Scientist: The target is 3-deoxy-manno-octulosonate cytidylyltransferase from Planctomycetota: MDQSAKGGRTMAVIAVIPARYASTRFPAKPLAADTGKPLIQHTWEQVRRAQRVDRVIVATDDDRIADAVASFGAEARLTRADHPNGTCRVAEVAGGMGLADDDLVLNVQGDEPELDPAVLDRLVARMERCGRSSVDTRGSCRSARPDALARSREAGVPGGDPGMNTPDPRVGQPLPPCDIGTLACPFPADSPAEGPGSPKDPNCVKVVLDAAGRALYFSRSLLPYPRGDRGAVLDPSRWLLHLGVYAFRPAVLAAITSSAAESPLAKAEALEQLAWLESGRTLAVEVVPPQPPGIDTPEDYAAFVARVRGGSAVLNTG

The starting design is a 66-residue minibinder: GRPRRKITEEFIADWIAMRKAERAKKRAENAAKGLTPLERRLAEEEVEEEEEEDERGARAIEAILQ

Structure prediction before any mutation:
């Protein structure tokens, strides 16, 4: 009677970690193991520690990555090589699993070796509070039943926090329906005002939220623009950095990856989530504490190796 | 042991060569486009920024060798 203490099925949460061998910036990155473990293993170990994740699958097009994953005891799934992005690779795995409509699929990038597992738990909890968008299931959530409760919940509250430094005060309360969940954090207060790692850095994606904590827009530009400070970043923690972890219901994931529709905004920004916004999807954003950086470049990797080695000064005496 | 790939001098050399080839390919692609003068300047700045990043990356991963 454990999971079924209430006589019902428990929502399954499947984390899928897409990983490719090919990269123009850092070939074979998932297999880099100068810490003693491949980078993908570090990420898998963090994701596996999340309390609300039931299963972790590495999705890859490459036998070498699959073999490495199997060798440390993790589940790998071979996928097509011709996927245009990691989200489509994740969708292939999820589509083959027979998931229930209320299950969750997490897309966690394979280059997050220092991901705090607690933020995955926060994302799952956010999706539980949001419920499902009724448009995704039937387009008839206003249902044949005369549901007065739906009208009272429809009267949204604009008093939600703007996402800058303030936790959502509605933790534990129902939230408006959402299609997709993701994460953001404030920039660390000691971030630079300009250049790499700043809110002005085009490699750092900024997000702005409505009162209910749903994404209004994502951009590589400084967003919002601080007009009162003449465009200056005086306090970096006033901006939200998007963290590229997503949660999907299976039907939503299938729908967003089966479309061939053009998205001018996604093309202009090189941000796939803008295609989902442009098509009318809602993205809930859970704001979490600042997170360690992911690994994109050899420079990032070298810094990560140094952080891991920093506690072992005696290794080099031999 | 564990499946691993360690950074070696050969890896760094191969990576540098690959990055040079990718930047050259991007320059050739840009030259083949009908770019305006502004678009051409922006495209070249992007490749120059990549070159600077690659140089920093090469120095950084050499530190892994000790």
């Amino acid at each position: 009677m454990d999971q079924s203490a209430k006589g019902g099925r428990t929502m399954a949460v499947i984390a899928v970690i897409p990983a490719r061998y090919a990269s123009t910036r850092f070939p074979a990155k998932p297999l880099a193991a100068d810490t003693g473990k491949p980078l993908i293993q570090h990420t898998w170990e963090q994701v596996r520690r999340a309390q609300r994740v039931d299963r972790v699958i590495v999705a890859t097009d490459d036998d070498r990555i699959a073999d490495a994953v199997a060798s440390f005891g993790a589940e790998a799934r071979l996928t097509r090589a011709d996927h245009p992005n990691g989200t489509c690779r994740v969708a292939e795995v999820a589509g083959g699993m027979g998931l229930a409509d209320d299950d969750l699929v997490l897309n966690v990038q394979g280059d997050e070796p220092e991901l705090d597992p607690a933020v995955l738990d926060r994302l799952v909890a956010r999706m539980e509070r949001c419920g499902r968008s009724s448009v995704d299931t039937r387009g008839s959530c206003r249902s044949a039943r005369p549901d007065a409760l739906a009208r009272s919940r429809e009267a949204g509250v604009p008093g939600g926090d703007p996402g800058m430094n303030t936790p959502d005060p509605r933790v534990g309360q129902p939230l408006p329906p959402c299609d997709i969940g993701t994460l953001a954090c404030p920039f660390p207060a000691d971030s630079p005002a300009e250049g790499p790692g700043s809110p002005k850095d085009p490699n750092c994606v900024k997000v702005v939220l409505d009162a209910a904590g749903r994404a209004l827009y994502f951009s590589r530009s400084l967003l919002p623009y601080p007009r009162g400070d003449r465009g200056a970043v005086l306090d970096p923690s006033r901006w939200l950095l998007h963290l590229g972890v997503y949660a999907f219901r299976p039907a939503v994931l299938a729908a967003i990856t089966s479309s061939a529709a053009e998205s001018p905004l996604a093309k202009a920004e090189a941000l796939e989530q803008l295609a989902w916004l442009e098509s009318g999807r809602t993205l809930a954003v859970e704001v979490v504490p600042p997170q360690p950086p992911g690994i994109d470049t050899p420079e990032d990797y070298a810094a990560f190796v140094a952080r891991v080695r920093g506690g072992s000064a005696v290794l080099n005496t031999g | 042991g564990r499946p691993r790939r360690k950074i070696t001098e050969e890896f760094i050399a191969d990576w540098i060569a690959m990055r040079k080839a990718e930047r050259a390919k991007k320059r050739a692609e840009n030259a083949a486009k009908g770019l305006t003068p502004l678009e051409r300047r922006l495209a070249e700045e992007e490749v120059e920024e990549e070159e600077e990043e690659d140089e920093r990356g090469a120095r950084a991963i050499e530190a892994i060798l000790q």

Where does it sit?

Colleague: Its N-terminal loop runs along target residues Leu31 to Asp34. Its first helix lies against the target loop from Thr24 to Pro27, and its second meets the target helix spanning Pro298 to Arg309. All the structures and outcomes here are computed predictions about that interface, not measurements.

Scientist: What does R5V do in the binder's N-terminal loop?

Colleague: It is predicted to stabilize the complex. Arg5 hydrogen-bonds to target Tyr21 and rests against Ala28 and Leu31. Valine gives up Tyr21 and Ala28 but keeps the Leu31 packing and the backbone hydrogen bonds to Leu31 and Ala33. Its branched side chain may favor the extended backbone this pairing needs. R5V enters the parent sequence, the best design so far, on which each new candidate is built.

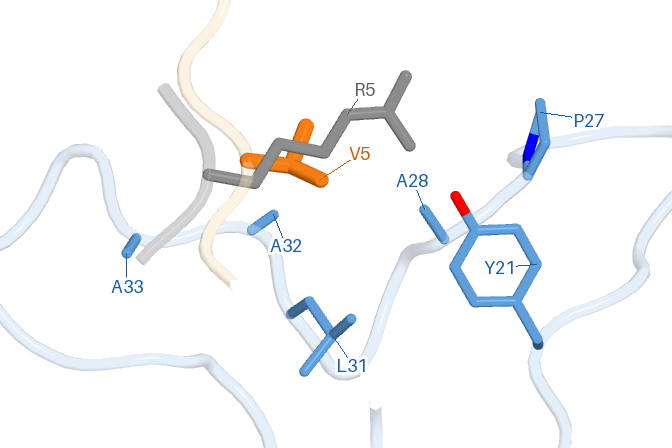
R5V, with the old side chain gray, the new one orange and target residues, including Tyr21, Leu31 and Ala33, blue. Dashes in these pictures mark polar contacts in a single prediction; the description keeps to bonds found in a majority of the models.

Scientist: And R56Y, in the second helix?

Colleague: That mutation is predicted to destabilize the complex. Arg56 forms a salt bridge with target Glu299, whereas tyrosine only leans against it. Losing the charge pair is the likely cost, so Arg56 stays.

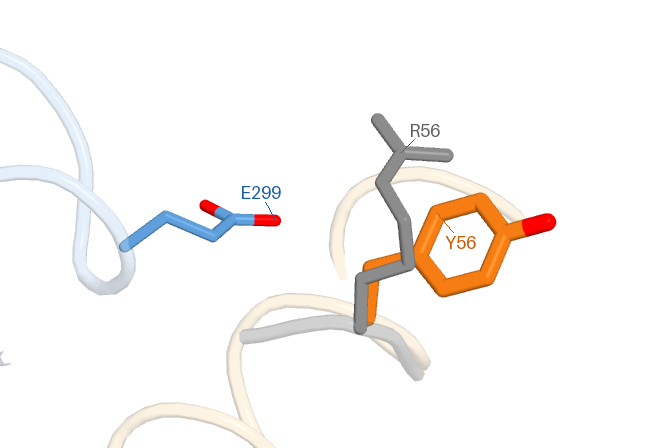
R56Y beside target Glu299.

Scientist: What about M18R with I64Q, one in each helix?

Colleague: The pair is predicted to destabilize the complex severely. In the parent sequence, Met18 touches target Thr24 and Pro27. Binder Ile64 nestles among target Asp34, Tyr301, Ala302 and Val305, its backbone hydrogen-bonded to Arg309. The candidate has no reliable placement, so its contacts are unknown. Polar replacements plausibly suit these largely nonpolar contacts poorly, but neither mutation can be blamed alone.

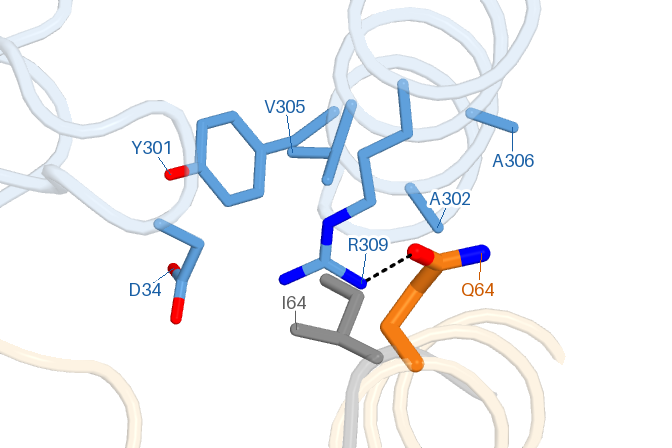
I64Q with target Asp34, Tyr301, Ala302, Val305 and Arg309.

Scientist: How does I64Y fare by itself?

Colleague: Strong destabilization is predicted, with no dependable binding arrangement. I infer that a long aromatic side chain tipped with a hydroxyl does not fit where isoleucine meets target Tyr301, Ala302 and Val305. The parent sequence keeps Ile64.

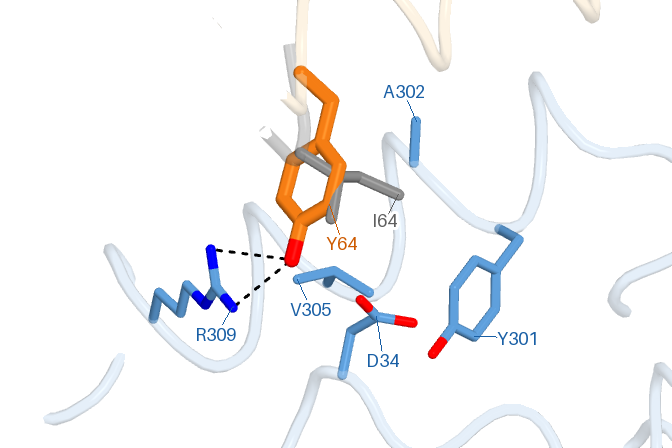
I64Y amid target Asp34, Tyr301, Ala302, Val305 and Arg309.

Scientist: Suppose R4V in the loop comes with E50D in the second helix.

Colleague: Together they are predicted to stabilize the complex greatly. Arg4 contacts target Ala33 and hydrogen-bonds to the backbone of Gly36, while Val4 lies against Ala33 and Pro38, a nonpolar surface suited to a small hydrophobic group. Neither glutamate nor aspartate at binder position 50 holds a steady contact in this comparison. The valine packing is a possible explanation, but the two effects are not separated. Both mutations are carried forward.

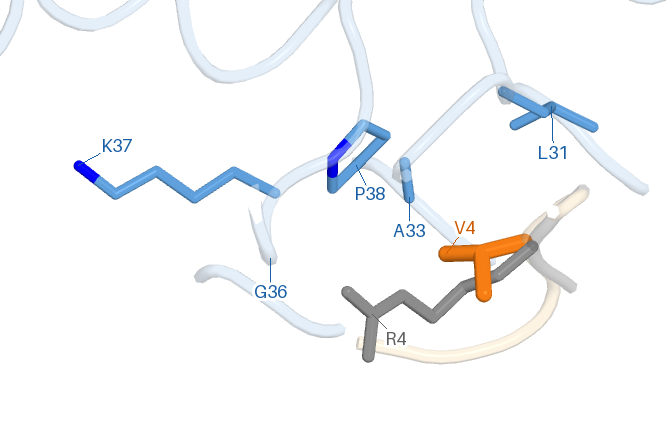
R4V near target Ala33, Gly36 and Pro38.

Scientist: What happens with W15E in the first helix, plus I64E?

Colleague: This candidate is predicted to destabilize the complex sharply, and it cannot be placed with confidence. Binder Trp15 normally hydrogen-bonds to the backbone of target Arg25 and covers Pro298, linking two parts of the site. Glutamate has neither its ring nor its hydrogen-bond donor, and at position 64 it would bring negative charge near target Asp34. Either could be costly, and neither is kept.

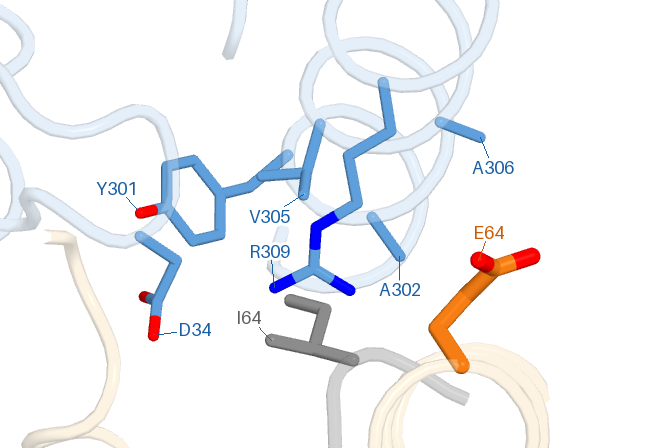
I64E laid onto the parent sequence's pose, with target Asp34, Tyr301, Val305 and Arg309.

Scientist: And two loop mutations, V4L and I7K?

Colleague: They are predicted to destabilize the complex heavily. In the parent sequence, Val4 meets target Ala33 and Pro38, while Ile7 sits against target Asp34 and Tyr301 and makes a backbone hydrogen bond to Asp34. No trustworthy arrangement emerges for the candidate. Leucine may be the wrong shape, or lysine may fail to replace isoleucine's compact packing despite the nearby acid. Both are dropped.

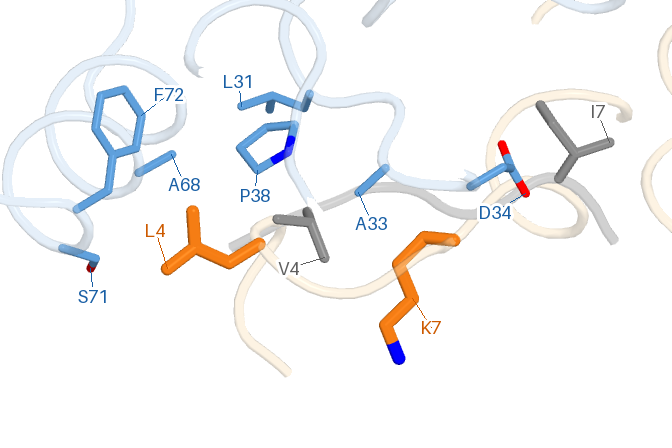
V4L and I7K with target Leu31, Ala33, Asp34 and Pro38.

Scientist: What does I61F do in the second helix?

Colleague: Phenylalanine is predicted to stabilize the complex. Ile61 reaches only target Pro298, but the ring reaches Phe26 too, probably filling more of the hydrophobic space between them. Binder Ala60 also gains contact with Pro298. Binder Lys26 comes near target Arg25, a pairing of like charges that is apparently outweighed. I61F joins the parent sequence.

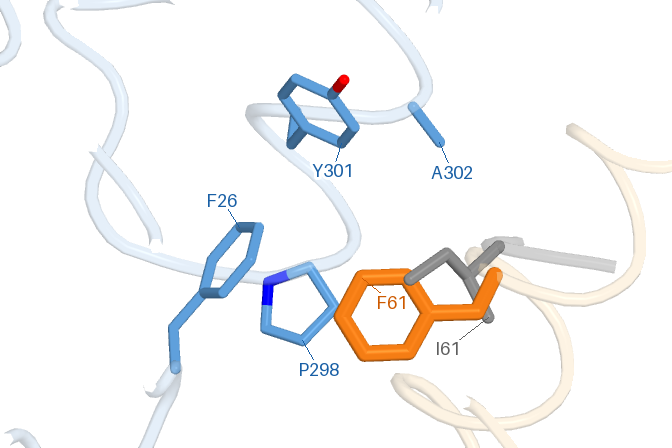
I61F with target Phe26, Pro298, Tyr301 and Ala302.

Scientist: How about Q66I, at the C-terminus?

Colleague: Predicted stability is essentially unchanged. Neither residue makes a lasting contact with the target, so the added hydrophobic group seems to have nothing to bury against. Gln66 remains.

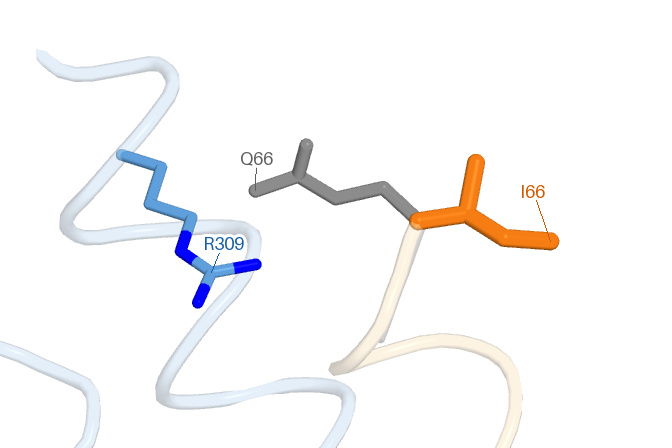
Q66I and target Arg309.

Scientist: And M18F, in the first helix?

Colleague: It is predicted to leave the complex about as stable as before. Phenylalanine covers target Thr24 and Pro27, just as methionine does. Elsewhere, binder Glu22 loses its contact with Thr24, and binder Lys26 is no longer close to target Arg25. The ring finds no new partner, and Met18 stays.

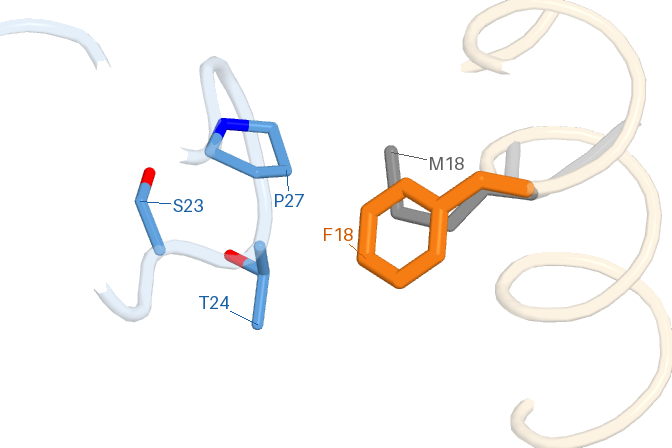
M18F beside target Ser23, Thr24 and Pro27.

Scientist: What if M18F is combined with I64L?

Colleague: The prediction is again neutral. Phe18 keeps the same partners, and Glu22 again leaves target Thr24. Leu64 retains target Tyr301, Ala302 and Val305 but loses Asp34 and the hydrogen bond to Arg309. Since M18F alone changes little, leucine appears tolerated, suggesting that aliphatic packing on the target helix is what matters most here. The parent sequence is unchanged.

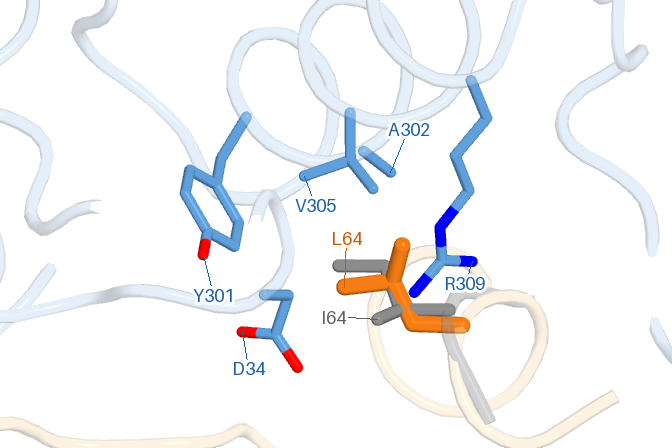
I64L with target Asp34, Tyr301, Ala302, Val305 and Arg309.

Scientist: What comes of E22D, in the first helix?

Colleague: It is predicted neither to stabilize nor to destabilize the complex appreciably. Glu22 touches target Thr24, and the shorter aspartate has no consistent partner. That contact therefore seems to be worth little. The mutation is not retained.

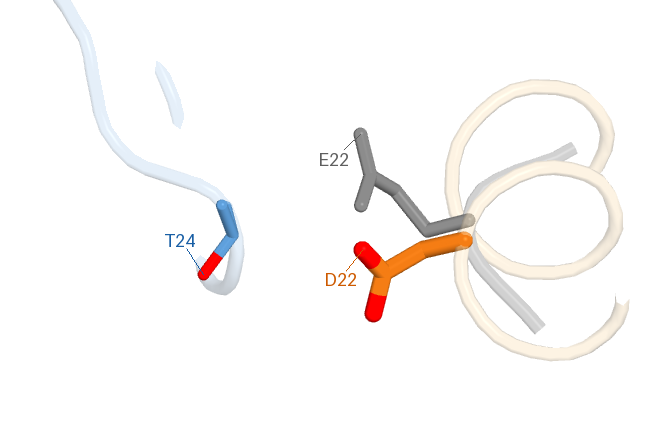
E22D and target Thr24.

Scientist: And I7Y, back in the N-terminal loop?

Colleague: A large destabilization of the complex is predicted. Tyrosine keeps target Tyr301, adds Phe26 and Ala32, and hydrogen-bonds to the backbone of Pro27, but it loses both the packing and the backbone hydrogen bond with Asp34.

Other binder residues change partners too. Val5 gains target Ala28, Phe11 gains Pro27, and Trp15 gains a hydrogen bond to the Thr24 backbone. Meanwhile Trp15 loses target Pro298, Met18 loses Pro27, and Arg19 loses its bond to the Thr24 backbone. The bulky ring seems to shift the interface, and the new contacts apparently do not repay those lost. Ile7 stays.

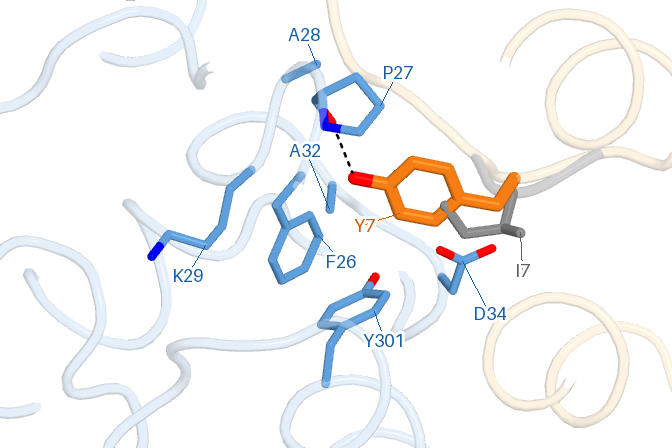
I7Y among target Phe26, Pro27, Ala32, Asp34 and Tyr301.

Scientist: What about F11W with A17E, both in the first helix?

Colleague: The complex is predicted to be about equally stable. Phe11 only grazes target Phe26 and Pro27, while tryptophan settles against Phe26. Binder position 17 has no steady partner either way. Binder Ile7 loses target Tyr301 and Met18 loses target Thr24, so gains and losses may cancel. Neither mutation is adopted.

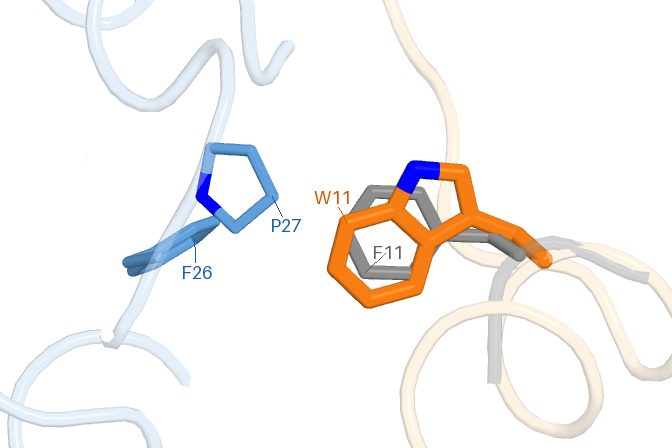
F11W with target Phe26 and Pro27.

Scientist: Which design comes out best overall?

Colleague: The one carrying R4V, R5V, E50D and I61F: GRPVVKITEEFIADWIAMRKAERAKKRAENAAKGLTPLERRLAEEEVEEDEEEDERGARAFEAILQ

Its complex is predicted to be far more stable than the starting one, with a confidently modelled interface. In this structure, binder Asp50 joins Glu53 in forming salt bridges with target Arg25.

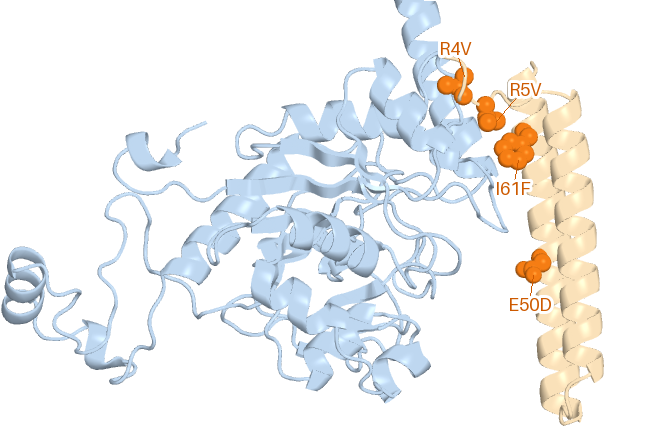
The whole final complex, with the target pale blue, the binder pale orange and the side chains changed by R4V, R5V, E50D and I61F as orange spheres.

Scientist: So what does this target want from a binder?

Colleague: The predictions favor a loop with compact, branched hydrophobic residues at binder positions 4, 5 and 7, its backbone hydrogen-bonded to target Leu31, Ala33 and Asp34. On the second helix, they favor an aromatic ring at 61 spanning target Phe26 and Pro298, isoleucine or leucine at 64 against the target helix, and arginine at 56 opposite target Glu299. The best design also has Trp15 bridging the site and acidic residues facing target Arg25, though no candidate isolates their contributions. Binder positions 11, 17, 18, 22 and 66 tolerate the mutations to tryptophan, glutamate, phenylalanine, aspartate and isoleucine, respectively, without predicted gain.

The predictions argue against tyrosine at 7 or 64, giving up the salt bridge at 56, and combinations that put charged or polar side chains into the hydrophobic contacts at 7, 15, 18 and 64.